# Side-chain swaps in a minibinder against a COMM domain-containing protein

The target was a COMM domain-containing protein from Euteleostomi.

Target sequence: MIKLLEKIAPAHCPKLLHRVVDGVCGRSYPRRMEYGESWSLNEWEDLMSSLSQLFRVAVGRKCTDQEVQELLGDLDAACTQAVLQCVHARWEEVRQALVNRTSAISSTQLQDFNWQLKLALSSDKLSSLNTPLLNLSLDVRENGVQRAVNIEMNKEELQTLINTLDAANKVVLQLK

Starting binder sequence: SDDELWAKLQRLILANADALLGEGYPEVRRKLEKVATAEQLKLFDQFYDAIREAKAAIESGEDASDVTYRLKN

Co-folded model of the target and the binder:
């Protein structure tokens, strides 16, 4: 929700917006911790997603200032001007990132080899109800850096996860 | 069999990679709400959170080598 942008002082909006554009262009997004307690985790993710989509739509659809203002709705005037200035200042960079994202989507299945998913099953742990726990081990790699993520679940939770990911995949296949 | 379940899980994780590893989560989550039970949504969010936290640690340069999460209904 773009309105969440109003939770920080307008003087800080330009820096945040430029950091969001850095993320859209394939660099690091700003971290929530940099803004203290301005947003909850859910609010932060909503704001980052909404702003990222705004920049992609504004540049991808070649929106006029009027069209961008319509996308912003009733956002505060100072925040609105900061958004418009950021769109103008970063236009070509975002445009190139949109072009590169189309190529990256075509090669994402190749570039996602930087994320290696390894699956391992272990039932050597017991739950508090004496039920075996299964361990899913994921090897998350990005830019040559690797981190292991271990997720413990019982068999019922495994089946529920499988059913959920199956439902999510069907939703993905239906996206326009 | 258990082997078939793991193979299916692996395929489904890879098929959902953009939602789990990228910026696709909000759109997929919003549409999933229309067809999934509350239990399914809770597990989906927990699974996503675990992976996102690992990615954030990599991006920030934090040295947190192993993380273990418990997936609960």
């Amino acid at each position: 929700m773009i309105k969440l942008l109003e939770k920080i002082a307008p003087a800080h909006c330009p820096k945040l917006l430029h950091r969001v554009v850095d993320g859209v262009c394939g660099r690091s997004y700003p971290r929530r911790m940099e803004y203290g307690e301005s947003w909850s985790l859910n609010e932060w993710e909503d704001l980052m997603s909404s702003l990222s989509q705004l920049f992609r739509v504004a540049v991808g659809r070649k929106c006029t200032d009027q069209e961008v203002q319509e996308l912003l709705g009733d956002l505060d005037a100072a925040c609105t001007q900061a958004v418009l200035q950021c769109v103008h200042a970063r236009w070509e960079e975002v445009r190139q990132a949109l072009v590169n994202r189309t190529s990256a989507i075509s090669s994402t299945q190749l570039q996602d080899f930087n994320w290696q998913l390894k699956l391992a099953l272990s039932s050597d742990k017991l739950s508090s109800l004496n039920t075996p726990l299964l361990n899913l081990s994921l090897d998350v790699r990005e830019n040559g850096v690797q981190r292991a993520v271990n997720i413990e679940m019982n068999k019922e939770e495994l089946q529920t996860l499988i059913n959920t990911l199956d439902a999510a995949n069907k939703v993905v296949l239906q996206l326009k | 069999s258990d082997d078939e379940l793991w193979a299916k899980l692996q395929r489904l994780i890879l098929a959902n990679a953009d939602a789990l590893l990228g910026e696709g989560y909000p759109e997929v989550r919003r549409k999933l709400e229309k067809v999934a039970t509350a239990e399914q949504l809770k597990l989906f969010d927990q699974f996503y959170d675990a992976i996102r936290e690992a990615k954030a640690a990599i991006e920030s340069g934090e040295d947190a080598s192993d993380v273990t999460y418990r997936l609960k209904n």

All structures and binding effects here are model predictions and should not be taken as experimental findings.

## Round 1: L14->M and L43->M

Against the starting design, the swaps L14->M and L43->M were predicted to make a better binder. In the binder's first helix, L14 had only grazed target L117, whereas M14 rested against target L110. In the third helix, L43 had leaned on target T160, and M43 extended that contact to E157 and L161. The binder's terminal N73 also gained a hydrogen bond to target T160, although binder V67 lost a backbone bond to target N150.

Methionine is unbranched and flexible, so it may have reached surfaces that leucine could not. Neither swap could be credited alone, and both were carried forward in the running best.

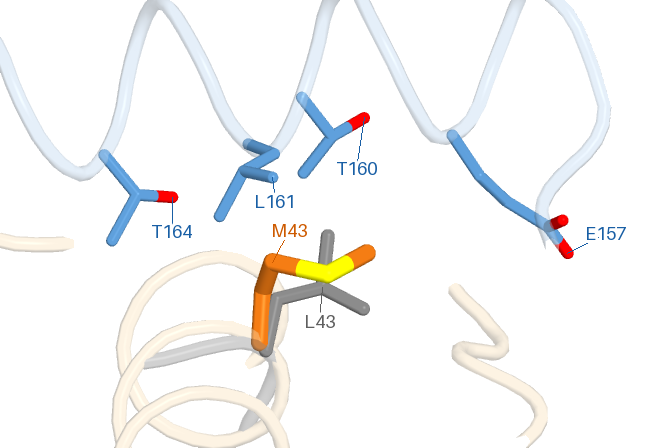
L43->M beside target E157, T160, L161 and T164, with the old side chain gray, the new one orange and target residues blue. Only one of the repeated predictions is pictured each time, with dashes for its possible hydrogen bonds; the text follows the consensus of the predictions, so the two can differ.

## Round 2: E39->D and E59->Y

Together, E39->D and E59->Y had a roughly neutral influence on predicted binding. Both lay in the binder's third helix. E39 had rested on target T160, which the shorter aspartate scarcely reached. E59 had sat near the like charge of target E142. Tyrosine replaced that pairing with a hydrogen bond and also met target Y29, E45, M48 and S49.

The new contacts looked attractive but brought no net gain, perhaps because the two swaps offset each other. The running best was unchanged.

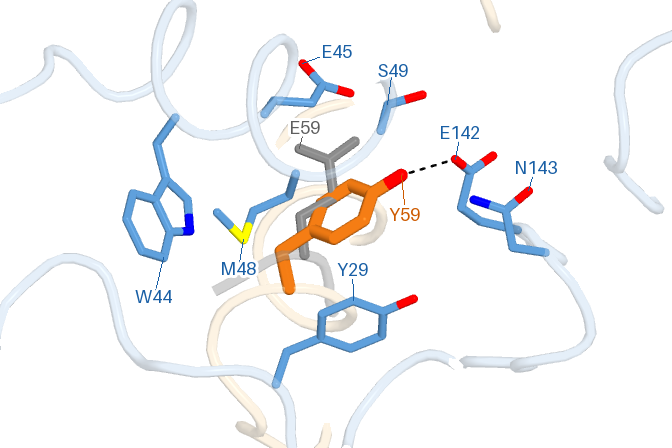
E59->Y among target Y29, E45, M48, S49 and E142.

## Round 3: Q10->M and E39->D

Following Q10->M and E39->D, the binder was predicted to bind more weakly. Q10, in the first helix, had lain against target F113, but methionine found no lasting partner. D39 lost touch with target T160, and binder N73 lost its hydrogen bond to that residue.

Since E39->D had also appeared in a neutral pair, suspicion fell partly on M10, though the tyrosine in that pair could have masked a cost. Neither swap was kept.

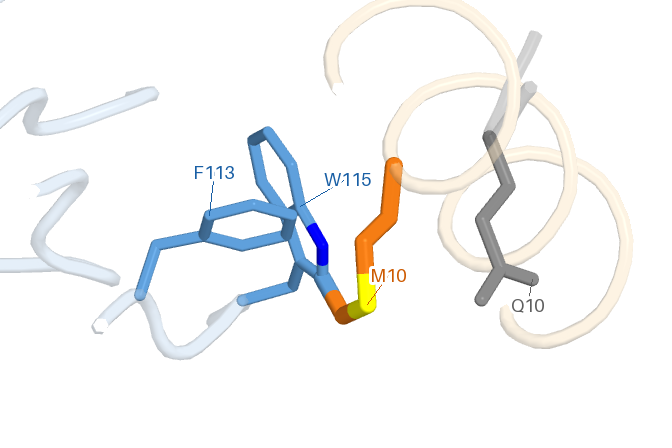
Q10->M near target F113 and W115.

## Round 4: A54->I and D66->E

Per the model, A54->I with D66->E probably impaired recognition of the target severely. A54, in the third helix, had just brushed target R147 and V149, while isoleucine pressed against both, plus V140 and A148. In the binder's tail, D66 had lacked a regular partner, whereas E66 touched target A148 and hydrogen-bonded to N150.

Further along the tail, however, Y69 lost its contact with target V149, and N73 lost its hydrogen bonds to target E157 and T160. The added bulk may have nudged the tail out of place. The pair was discarded.

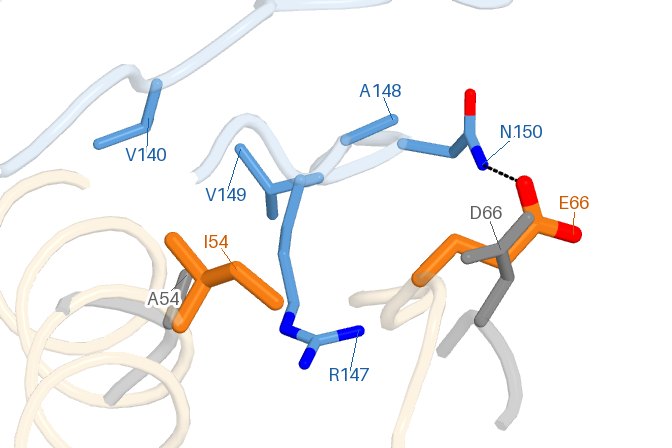
A54->I and D66->E beside target V140, R147, A148, V149 and N150.

## Round 5: D49->S and L71->D

Predicted binding under D49->S and L71->D was greatly impaired. Position 49, in the binder's third helix, had no stable target contact with either side chain. L71, in the tail, had nestled against target I151 and M153 while its backbone hydrogen-bonded to E152. Aspartate lost all of this and only skimmed target E157, and the binder shifted on the target.

A carboxylate is costly to bury among nonpolar side chains, which made L71->D the likelier cause. The running best stood.

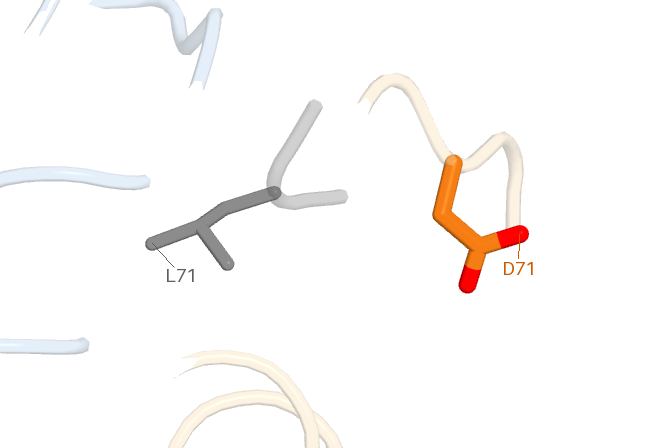
L71->D, with no target residue close enough to be drawn.

## Round 6: E39->D and L71->N

Against the running best, E39->D and L71->N were predicted to leave a far poorer binder. D39 again hardly reached target T160. N71 preserved the backbone bond to target E152 but gave up the side-chain contacts with I151 and M153, and binder Y69 and N73 also lost contacts.

Asparagine is uncharged and close to leucine in size. Together with round 5, this suggested that position 71 needed a hydrophobic side chain and that backbone pairing could not substitute for it. Both swaps were dropped.

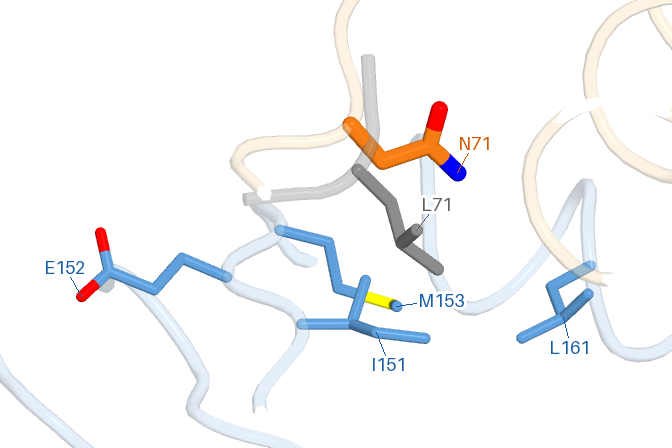
L71->N beside target I151, E152, M153 and L161.

## Round 7: E23->K and M43->K

The combination of E23->K and M43->K strongly disfavored binding in the prediction. Position 23, in a binder loop, engaged the target neither before nor after. K43 still lay along target E157 and T160 but lost methionine's contact with L161, and binder N73 lost its hydrogen bond to target T160.

Lysine might seem a natural partner for E157, yet no salt bridge appeared. The site probably preferred a nonpolar tip, although the charge reversal at 23 could have contributed. Neither lysine was retained.

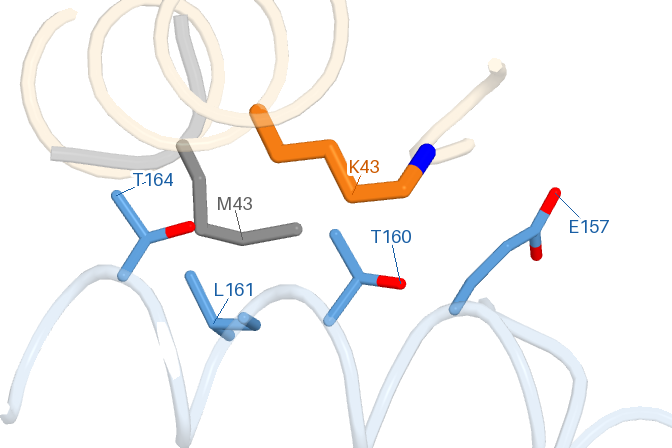
M43->K beside target E157, T160, L161 and T164.

## Round 8: L5->F and Y69->R

After L5->F and Y69->R, the binder was expected to hold the target more weakly. F5 kept leucine's contact with target I162 and added L158. Its neighbors in the first helix lost ground: D2 gave up a salt bridge with target K155, W6 its contact with L136, and K8 its contact with I162. In the tail, R69 maintained the backbone bonds to target N150 and E152 but lost tyrosine's contact with V149.

Crowding by the new ring, loss of the old one, or both could have been responsible. The running best remained.

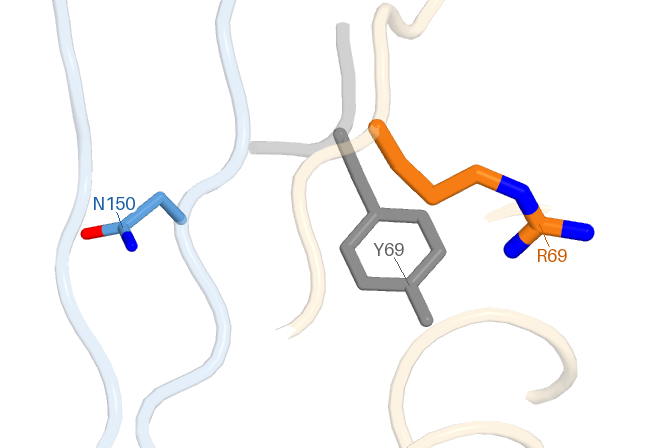
Y69->R beside target N150.

## Round 9: F47->E and Y69->E

According to the model, F47->E with Y69->E probably did severe harm to target recognition. F47 had projected from the third helix into a hydrophobic patch formed by target L138, I151, L161 and L165. Y69 had covered target V149. The variant could not be placed reliably on the target, so its contacts were unknown.

Exchanging an aromatic ring for a charge in so nonpolar a site was a plausible cause, but this pair did not isolate it. The variant was set aside.

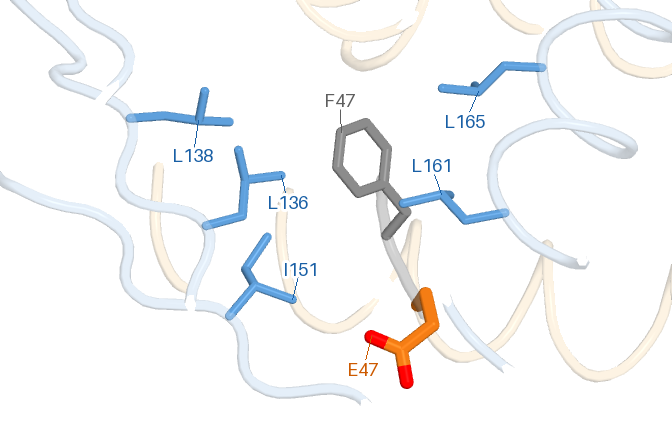
F47->E laid onto the earlier design's pose, among target L136, L138, I151, L161 and L165.

## Round 10: K8->R and L12->R

Under K8->R and L12->R, modelled binding was heavily impaired. Both faced the target from the binder's first helix, K8 touching target I162, and L12 touching I162, L165 and D166. Again, no dependable bound arrangement emerged.

K8->R conserved charge, whereas L12->R put a long, charged side chain against partly hydrophobic surface. The latter seemed more disruptive, even with acidic D166 nearby. Neither was adopted.

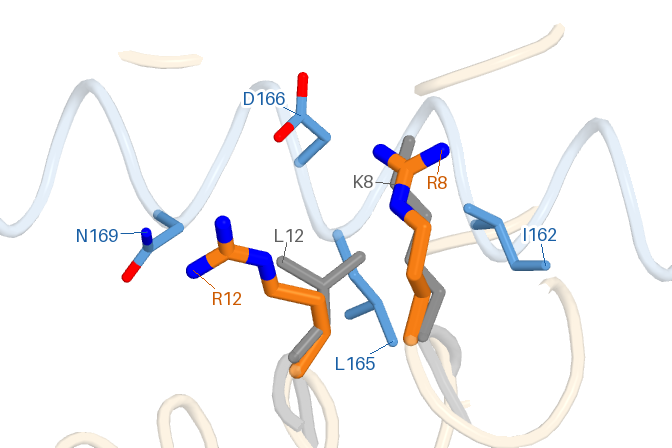
L12->R and K8->R laid onto the earlier design's pose, near target I162, L165, D166 and N169.

## Round 11: Q40->K and I51->G

Relative to the running best, Q40->K and I51->G gave a much poorer predicted binder. Both sat in the third helix. K40 rested on target T164, as glutamine had. I51 had contacted target L138, and glycine, with no side chain, left that contact empty.

Glycine also tends to destabilize helices, so I51->G may have cost both packing and rigidity, though the lysine's share was unknown. The running best did not change.

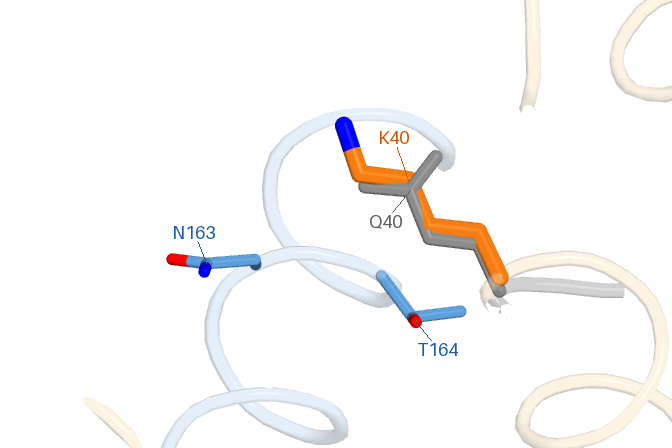
Q40->K beside target N163 and T164.

## Round 12: E27->Q and Y69->E

In the model, E27->Q and Y69->E disfavored binding to the target. E27, in the second helix, had rested on target L175, which glutamine only brushed. Like arginine before it, E69 kept the backbone bonds to target N150 and E152 but lost the contact with V149.

Setbacks with either charge suggested that the tyrosine ring was useful, although it was never swapped alone. Because this variant still docked, F47->E looked more responsible for the larger loss in round 9. The pair was not kept.

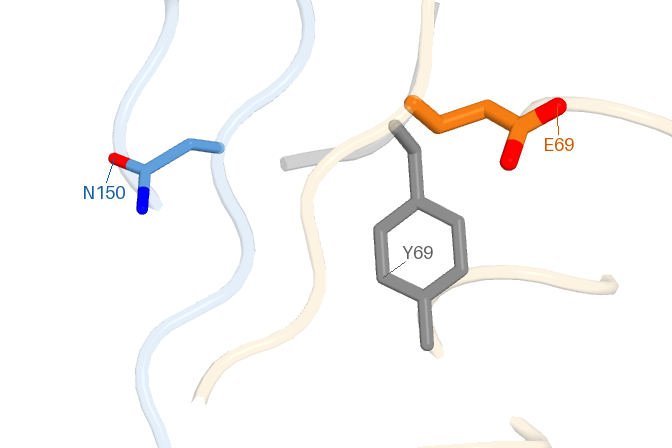
Y69->E beside target N150.

## Round 13: E53->N and A56->E

Following E53->N and A56->E, the binder was predicted to bind more strongly. Neither third-helix position had a consistent target contact before or after. Elsewhere, binder F44 gained contact with target L165, and binder A54 with target V140.

Those same gains had appeared in poorer variants, so the contacts did not explain the result. Moving a negative charge along the helix may have acted indirectly. Both swaps joined the methionines in the new running best.

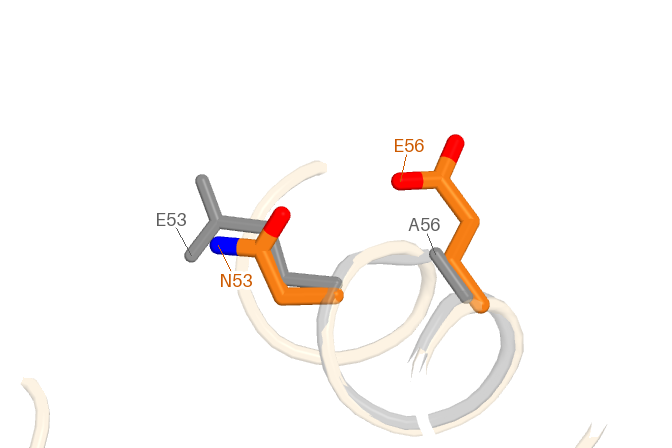
E53->N and A56->E, with no target residue close enough to be drawn.

## Round 14: M43->A and E62->G

Per the model, M43->A with E62->G probably weakened recognition a great deal. M43 had spanned target E157, T160 and L161, while E62, in the loop after the third helix, had made a backbone hydrogen bond with target R147. The variant had no trustworthy placement on the target.

Alanine was probably too short to fill the methionine's space, consistent with a need for nonpolar reach at 43. Glycine may also have loosened the loop. Both swaps were rejected.

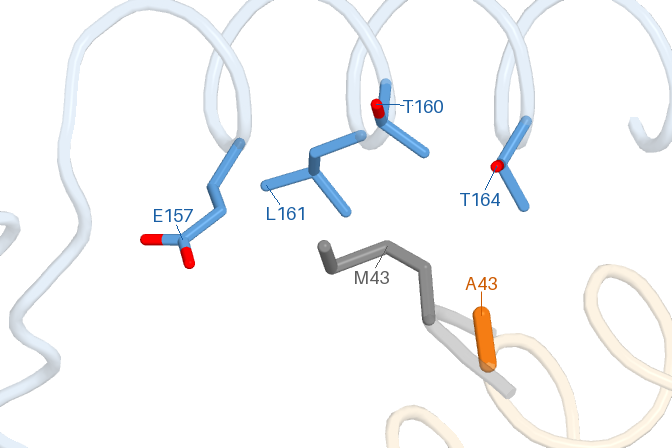
M43->A laid onto the earlier design's pose, beside target E157, T160, L161 and T164.

## Round 15: D3->I and E27->P

Predicted binding under D3->I and E27->P was essentially preserved. Position 3, in the first helix, stayed clear of the target, and position 27 only skimmed target L175 before and after. Binder R30 gained a salt bridge with target D46, and binder P26 and Y48 met target E45, while binder Q40 lost a backbone hydrogen bond with target T164.

Proline was probably tolerated because it sat near the start of the second helix, where its missing amide hydrogen matters less. The running best was retained.

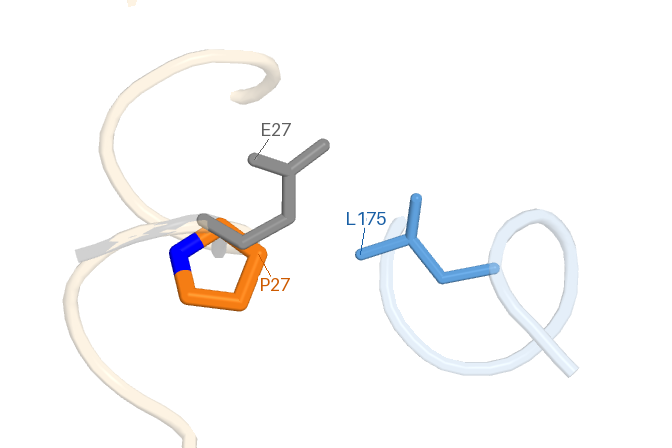
E27->P beside target L175.

## What the predictions favor

The best design overall came from round 13 and carried L14->M, L43->M, E53->N and A56->E. It was predicted to bind far better than the start, with a confidently modelled interface.

Final binder sequence: SDDELWAKLQRLIMANADALLGEGYPEVRRKLEKVATAEQLKMFDQFYDAIRNAKEAIESGEDASDVTYRLKN

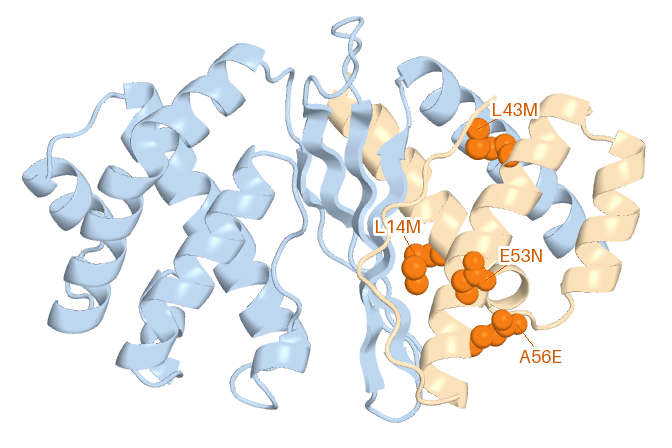
The final complex, with the target pale blue, the binder pale orange and side chains that differ from the start as orange spheres.

Every round changed two residues, so preferences at single positions remained inferences. The predictions favored a hydrophobic center: an aromatic ring at binder 47 against target L136, L138, I151, L161 and L165, flanked by isoleucine at 51 and a long, nonpolar methionine at 43. From the first helix, they favored leucine at 12 against target I162 and L165, and methionine at 14 near target L110. Binder W6, L9, N16 and F44 also lined the interface but were never varied.

In the tail, the predictions favored backbone pairing with target N150 and E152, supported by tyrosine at 69 over V149 and leucine at 71 against I151 and M153. Peripheral positions such as 3, 27 and 59 appeared more forgiving.

The changes to avoid were charges at 12, 43, 47 and 69, polar residues at 71, and truncation at 43 or 51. Extra bulk at 5, or at 54 and 66, also fared poorly, with new contacts arriving as established ones were lost.